The surface this nanobody covers on caspase-1 from Nototheniidae is a mostly helical patch, where acidic side chains lie beside a leucine, a tyrosine, a methionine and an arginine. All the structures and binding effects here are computed, and none has been measured.

Target sequence: MGNVPENVPAEDEIPAEDRVPAEDRVPGGDRMPADQRLSGSVRTQFIDRVSQAVLDQLLDKLLEREAITYSEMTSARVKPQFEKAREVVDTVQRKGAAACRVLIDALREIDPYLYRELDLS

Starting nanobody: DVQLVESGGGLVQPGGSLRLSCAASESSISSYMMAWYRQGPGEQRELVAVISSGGKTFYADSVKGRFTISRDNAKNMVYLLMSNLRPEDTAVYYCNRLSGGPWGQGTQVTVSS

Computed backbone of the complex, before any changes:
């Protein structure tokens, strides 16, 4: 990783390639790691509340941004709604904070109401 | 609503090539991820290639290196160039948005010696 900033132990340092896009930055620069933002009750509420149509659009974005592989996308896409939602969140959790950030950003764009309800801002 | 019409299928020898076309009407496809699917005899429809609105492409392992998906947003078209065709590529091919939508009639591709 020739471009990795010096202070990442896996979560402590953000390489230049992993920087948050400017329009997605929170004011003040304060942010929780994205995998922590998707845990606990947020994970449960996401699974319970996200629609099938939104899940399919989220999978599109995850694939486009290479947060998941083609195989992961096709495997999740065929599942019924609650299993699909669980697969989506658990897959990005396993892949780490950068993948989780893609999911959160995609949710903000695709279902801003649910994004706000989950307190992901 | 987007209406999609597939064309360009036919009978071809193993090792041959075909170019499929997907013409969209009623609405622009320029903002959608678009995909080609195929359905062989007695099989479920499977995803074979995807192209994003910006032109990034993804392929099923079974077609990597042989198929090329492309798009022309100005003409509201998606294409699938199929090369080095094999008998197992025999199927009805469908175009759709990756997020889903109404299916067209598809276009039959038959690869036989």
């Amino acid at each position: 990783m020739g471009n990795v900033p010096e202070n990442v132990p896996a979560e402590d340092e953000i390489p230049a390639e992993d920087r948050v896009p400017a329009e997605d930055r929170v004011p003040g620069g304060d942010r929780m790691p994205a995998d922590q933002r998707l845990s606990g009750s947020v994970r449960t509420q996401f699974i319970d509340r996200v629609s099938q149509a939104v899940l399919d659009q989220l999978l599109d974005k995850l694939l486009e941004r290479e947060a998941i592989t083609y195989s992961e996308m096709t495997s999740a896409r065929v599942k019924p709604q609650f299993e699909k939602a669980r697969e989506v969140v658990d897959t990005v959790q396993r892949k780490g904070a950068a993948a989780c950030r893609v999911l959160i950003d995609a949710l903000r764009e695709i279902d801003p109401y649910l994004y706000r309800e989950l307190d992901l801002s | 609503d987007v209406q999609l019409v597939e064309s360009g299928g036919g009978l071809v020898q193993p090792g041959g090539s075909l170019r499929l076309s997907c013409a969209a009407s009623e609405s622009s496809i320029s903002s959608y991820m678009m995909a080609w699917y195929r359905q062989g005899p007695g099989e479920q429809r499977e995803l074979v290639a995807v192209i994003s609105s910006g032109g990034k492409t993804f392929y099923a392992d079974s077609v990597k290196g042989r198929f090329t998906i492309s798009r022309d947003n100005a003409k509201n078209m998606v294409y699938l160039l199929m090369s080095n065709l094999r008998p197992e590529d025999t199927a009805v091919y469908y175009c759709n948005r990756l997020s889903g939508g109404p299916w067209g009639q598809g276009t039959q591709v038959t690869v036989s010696s």

Residues are numbered sequentially along each chain, not by an antibody scheme. Substitutions are always in the binder, and each step modifies the current lead, initially the starting nanobody.

## Step 1: M33I/S53T

Binder M33 in CDR1 rests against target D60 and E64, while S53 in CDR2 only grazes E64. My guess from the modelling is that M33I/S53T weakens binding. The variant has no reliable pose, so its contacts cannot explain the drop, and neither substitution is kept.

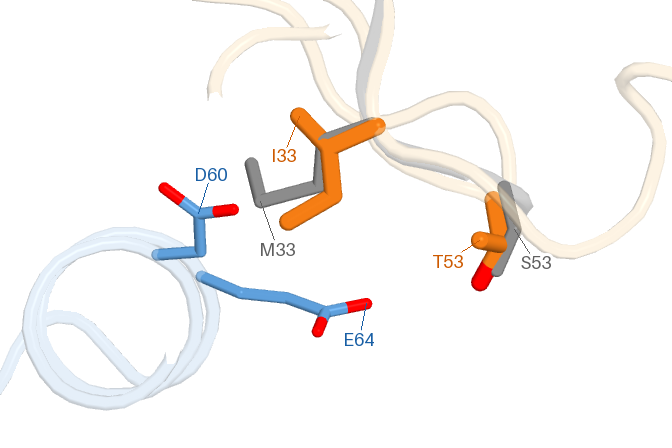
M33I/S53T overlaid on the lead's pose near target D60 and E64, with old side chains gray, new ones orange and target residues blue. Only one of the repeated predictions is pictured each time, with dashes for its possible hydrogen bonds; the text follows the consensus of the predictions, so the two can differ.

## Step 2: F58H

Binder F58 in CDR2 lies against target L63 and Y70. Swapping in histidine is predicted to make a weaker binder, so F58 stays. The new contacts are uncertain, but a smaller, more polar ring probably suits these hydrophobic neighbors less well.

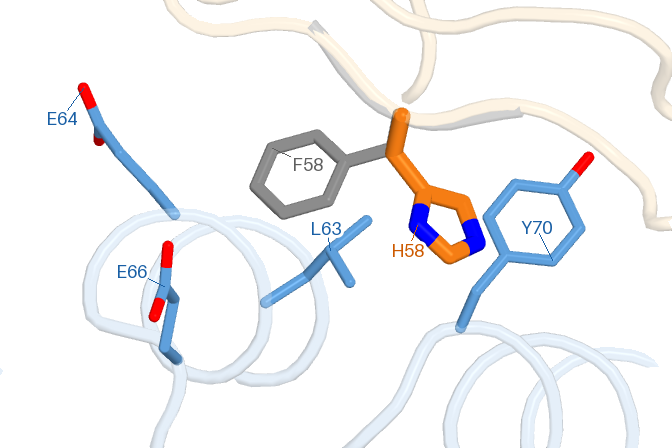
F58H overlaid on the lead's pose beside target L63, E64, E66 and Y70.

## Step 3: G54R/F58Y

Binder G54 in CDR2 has no steady partner, whereas F58 touches target L63 and Y70. Predicted consequence of G54R/F58Y: weakened binding. With no dependable pose, I cannot assign blame, and the pair is dropped.

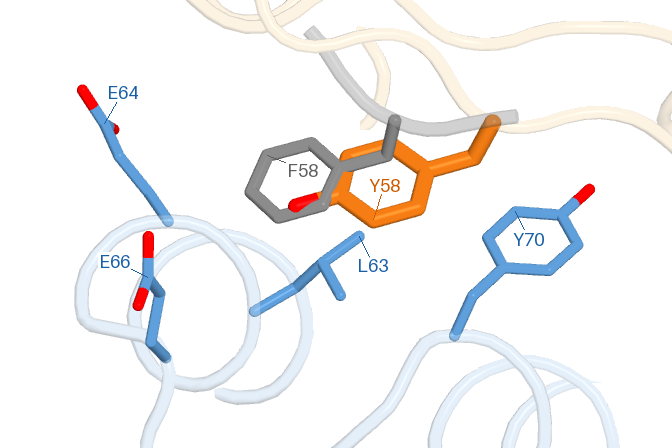
F58Y with target L63, E64, E66 and Y70.

## Step 4: M33I/F58Y

This pair alters both the methionine against target D60 and E64 and the ring against target L63 and Y70. The computed direction for binding is downward, so the current lead stands. Neither new side chain can be placed with confidence.

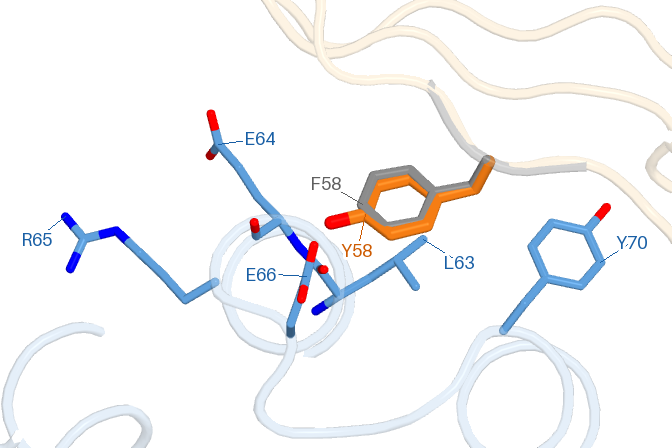
F58Y superimposed on the lead's pose near target L63, E64 and Y70.

## Step 5: M33I/G54R

Here binder M33, which contacts target D60 and E64, changes along with the unengaged G54. In the model, M33I/G54R seems to diminish affinity, and it is set aside. No clear pose emerges to show why.

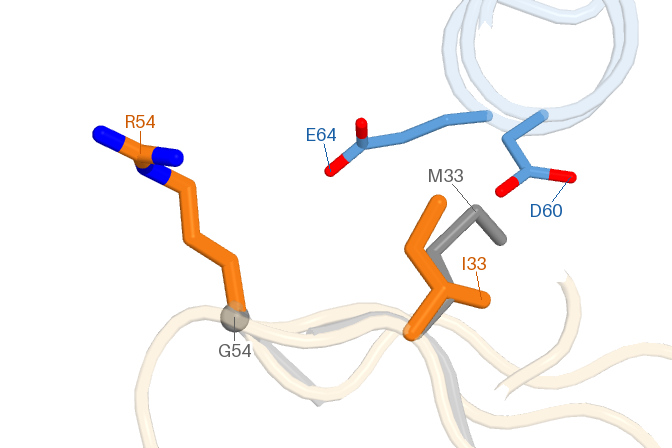
M33I/G54R superimposed on the lead's pose beside target D60 and E64.

## Step 6: S31G/F58Y

Binder S31 in CDR1 makes no lasting contact, and F58 leans on target L63 and Y70. I expect S31G/F58Y to weaken binding, so it is not carried forward. Glycine might loosen CDR1, but the pose is unresolved and the two effects cannot be separated.

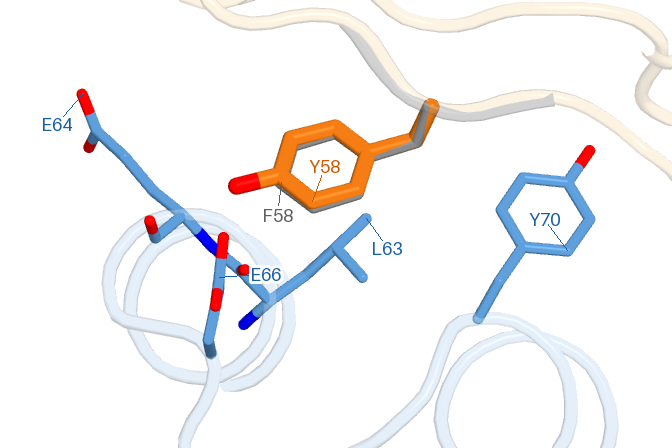
F58Y placed on the lead's pose with target L63, E64, E66 and Y70.

## Step 7: S52G/L98A

Binder S52 in CDR2 touches target E64. Binder L98 in CDR3 nestles among target D60, M73 and R77, with a backbone hydrogen bond to R77. Swapping in S52G/L98A is expected to leave a weaker binder, and both are discarded. The geometry is uncertain, though trimming two contacting side chains plausibly costs packing.

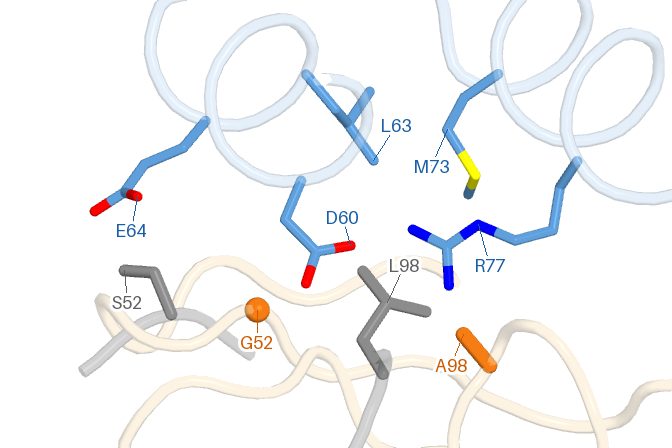
S52G/L98A with target D60, L63, E64, M73 and R77.

## Step 8: M33I

Now the methionine against target D60 and E64 changes alone. Modelled consequence of M33I: weakened binding, leaving the current lead in place. There is no trustworthy pose, but shorter, branched isoleucine may fail to cover what methionine reaches in this background.

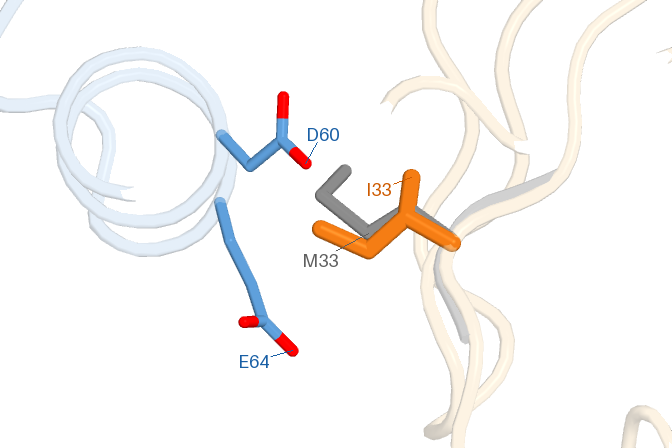
M33I placed on the lead's pose next to target D60 and E64.

## Step 9: F58V/L98M

Binder F58 covers target L63 and Y70, and binder L98 meets target D60, M73 and R77. For F58V/L98M, predicted binding heads downward, so the lead is unchanged. Losing the ring or adding a more flexible chain could be responsible, and no settled pose distinguishes them.

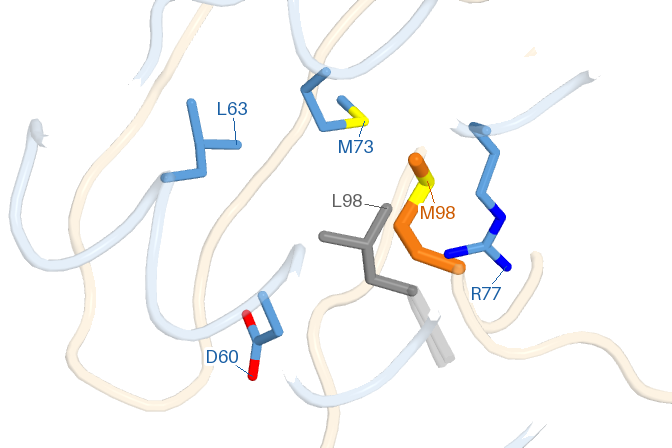
L98M among target D60, L63, M73 and R77.

## Step 10: M33I/S52L

Binder M33 and S52 both touch target E64, and M33 also reaches target D60. M33I/S52L seems to enhance predicted affinity, and it becomes the current lead.

I33 retains the D60 contact, while L52 lies against target L63 and E64. Binder S53 gains a hydrogen bond to E64, although two others disappear: the backbone bond from binder L47 to target Y70, and the bond from binder K56 to the E64 backbone. Since M33I alone fares worse, S52L makes the difference, at least alongside I33. Leucine probably buries hydrophobic surface that serine cannot reach, while covering the part of E64 that isoleucine leaves.

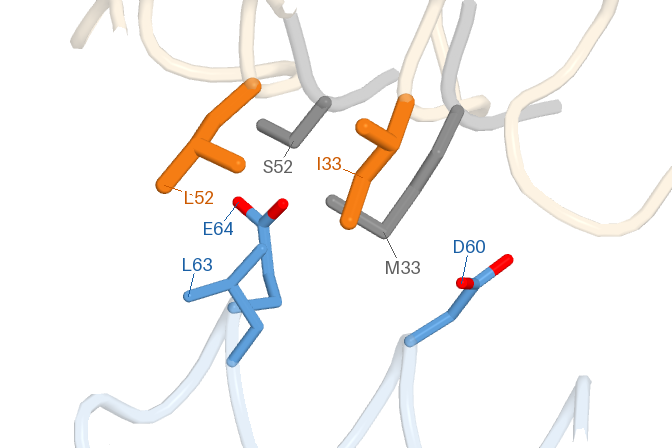
M33I/S52L with target D60, L63 and E64.

## Step 11: G54R

In the current lead, binder G54 just brushes target E64. My reading of the prediction is that G54R strengthens binding, so it is carried forward.

R54 makes a backbone hydrogen bond to E64, and binder S99 in CDR3 now touches target D56. Replacing glycine may steady the loop, and a positive charge should suit this acidic surface. The same substitution belongs to losing pairs in steps 3 and 5, so its value may depend on its neighbors.

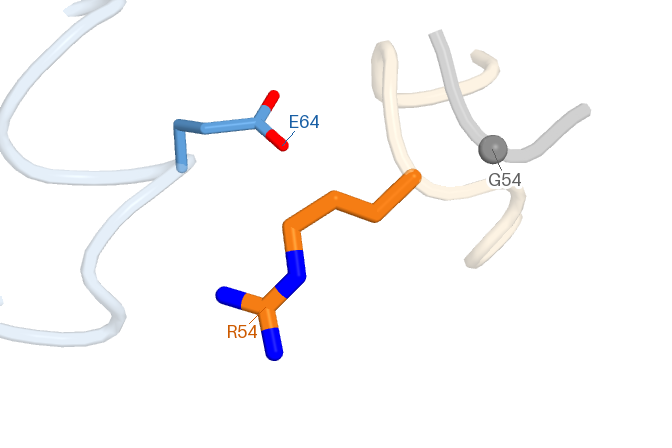
G54R beside target E64.

## Step 12: F58Y

The binder's ring against target L63 and Y70 now gains a hydroxyl, with nothing else changed. Swapping in F58Y is predicted to leave about as good a binder, and the lead keeps F58. Tyrosine touches the same residues, suggesting that the six-membered ring does the work and the hydroxyl adds little.

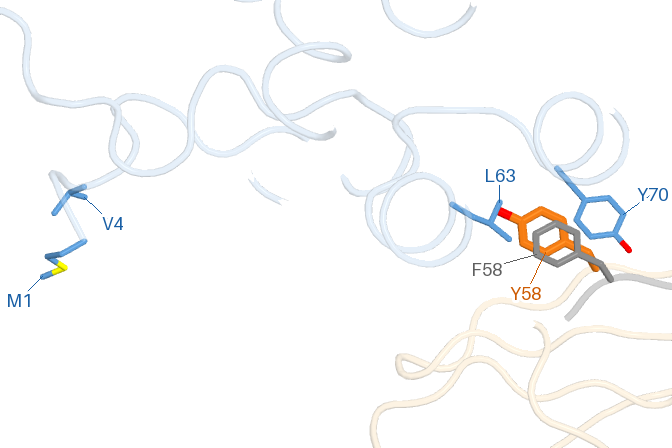
F58Y with target M1, V4, L63 and Y70.

## Step 13: L52W/T57Y

Binder L52 fits against target L63 and E64, while T57 in CDR2 has no stable contact. Computed consequence of L52W/T57Y: greatly weakened binding, so both are dropped. No convincing pose remains. Tryptophan may be too bulky here, though the tyrosine could also contribute.

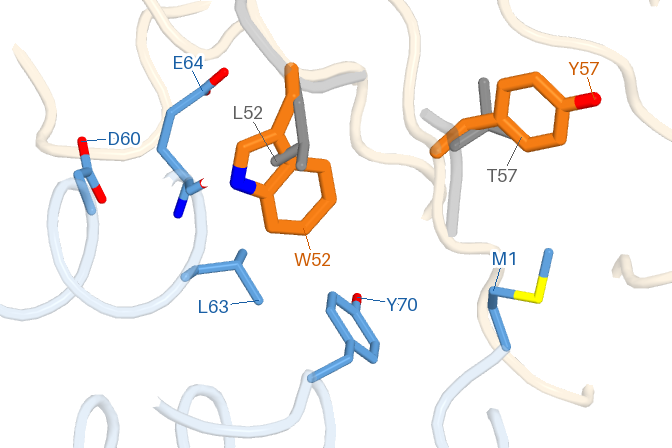
L52W/T57Y overlaid on the lead's pose near target D60, L63, E64 and Y70.

## Step 14: S53P/F58A

Binder S53 makes backbone and side-chain hydrogen bonds with target E64, and binder F58 sits against target L63 and Y70. The predicted direction for binding is steeply downward, and the lead stands. The variant cannot be placed reliably, but proline lacks both the amide hydrogen and the hydroxyl, and alanine lacks the ring. Either loss could matter.

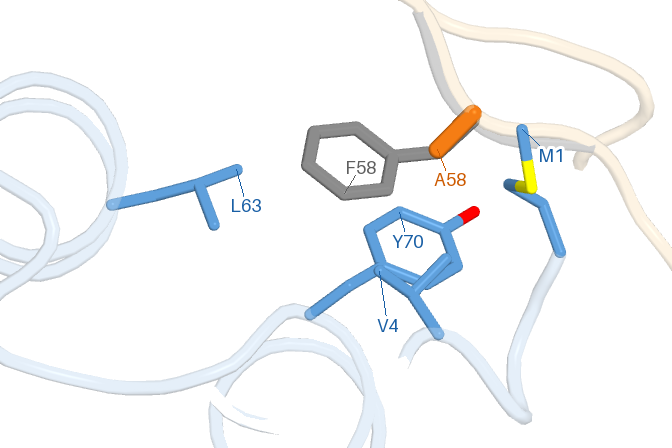
F58A overlaid on the lead's pose near target M1, V4, L63 and Y70.

## Step 15: L52N/L98Y

Two binder leucines change: L52, against target L63 and E64, and L98, against target D60, M73 and R77. L52N/L98Y seems to diminish modelled affinity sharply and is rejected. Without a firm pose, I can only suggest that asparagine is too polar, tyrosine too large, or both.

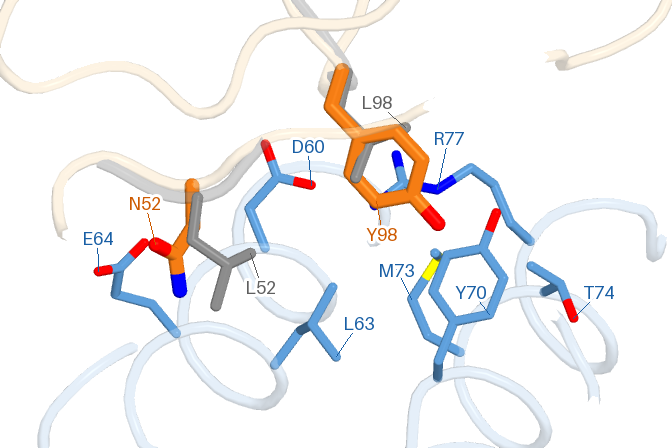
L52N/L98Y placed on the lead's pose with target D60, L63, E64, M73 and R77.

## Step 16: S53A/F58G

This pair replaces the serine bonded to target E64 and the ring covering target L63 and Y70. My expectation is that S53A/F58G weakens binding severely, so neither is kept. The new contacts are unknown, but stripping out a hydroxyl and a ring probably removes both polar and hydrophobic support.

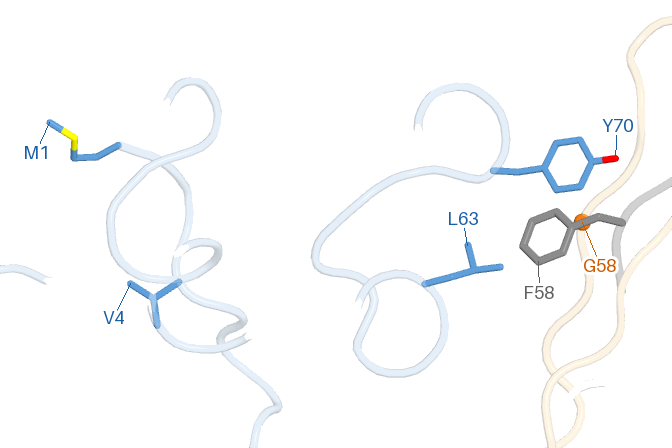
F58G with target M1, V4, L63 and Y70.

## Step 17: L52H

Only the leucine against target L63 and E64 changes. Swapping in L52H is predicted to leave a far weaker binder, so L52 stays. Although the pose is unresolved, this isolates position 52 as sensitive. A flat, polar ring is probably a poor substitute for an aliphatic chain here.

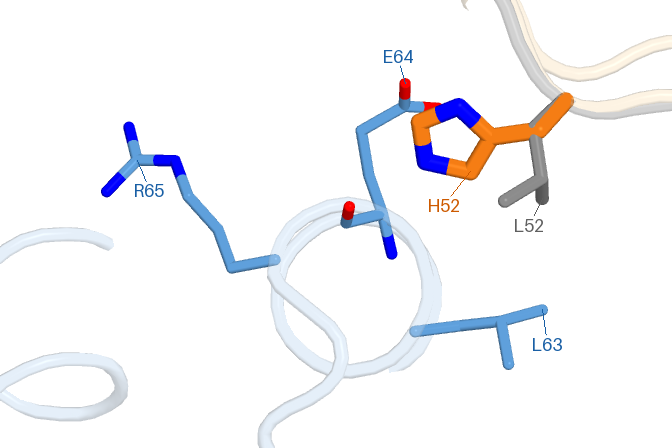
L52H superimposed on the lead's pose beside target L63, E64 and R65.

## Step 18: S28T/S53T

Binder S28 in CDR1 has no consistent contact, while S53 hydrogen-bonds to target E64. For S28T/S53T, the computed direction for binding is upward, making this the current lead.

T53 preserves the backbone and side-chain bonds and also presses against E64, while T28 remains unengaged. The added methyl at 53 is the likelier explanation, but neither substitution is tested alone. S53T is also part of the losing pair in step 1, made when position 53 hardly reaches the target.

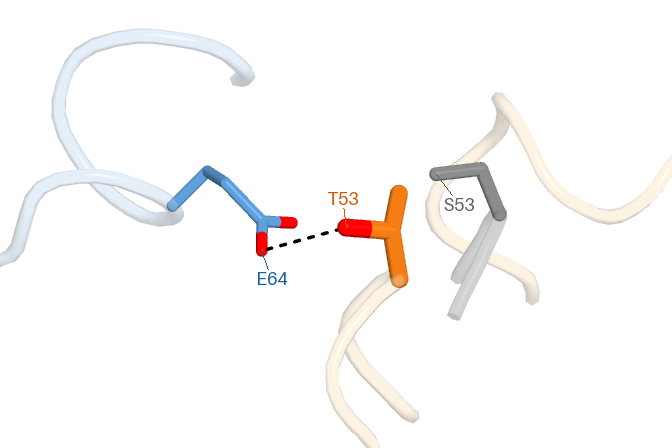
S53T beside target E64.

## The overall best design

The best design carries S28T/M33I/S52L/S53T/G54R. It is predicted to bind far better than the start, with moderate confidence in the modelled interface.

Final sequence: DVQLVESGGGLVQPGGSLRLSCAASESTISSYIMAWYRQGPGEQRELVAVILTRGKTFYADSVKGRFTISRDNAKNMVYLLMSNLRPEDTAVYYCNRLSGGPWGQGTQVTVSS

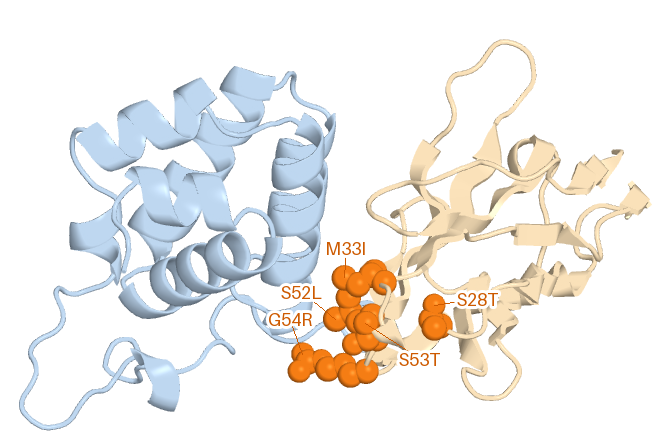
The final complex, with the target pale blue, the binder pale orange and side chains that differ from the start as orange spheres.

The predictions favor hydrophobic cover over target L63 and Y70. Binder L52 meets L63, binder F58 spans both, and binder V50 and framework L47 also lie against Y70. Position 52 does best with leucine among the residues tried, and position 58 accepts phenylalanine or tyrosine. Binder I33 touches target D60 but is favored only in designs containing L52. Binder L98 holds target D60, M73 and R77, and every replacement fares worse, though always as part of a pair.

Around that core, the predictions favor hydrogen bonds and positive charge facing the target's acids. Binder T53 offers a small hydroxyl side chain to target E64, binder R54 and K56 form salt bridges with target E66 in the final model, and binder S99 makes a backbone hydrogen bond to target D60.

They disfavor histidine at binder position 52 or 58. On the less direct evidence of paired substitutions, they also argue against tiny, polar or very bulky residues at 52, losing the hydroxyl at 53, and removing the ring at 58.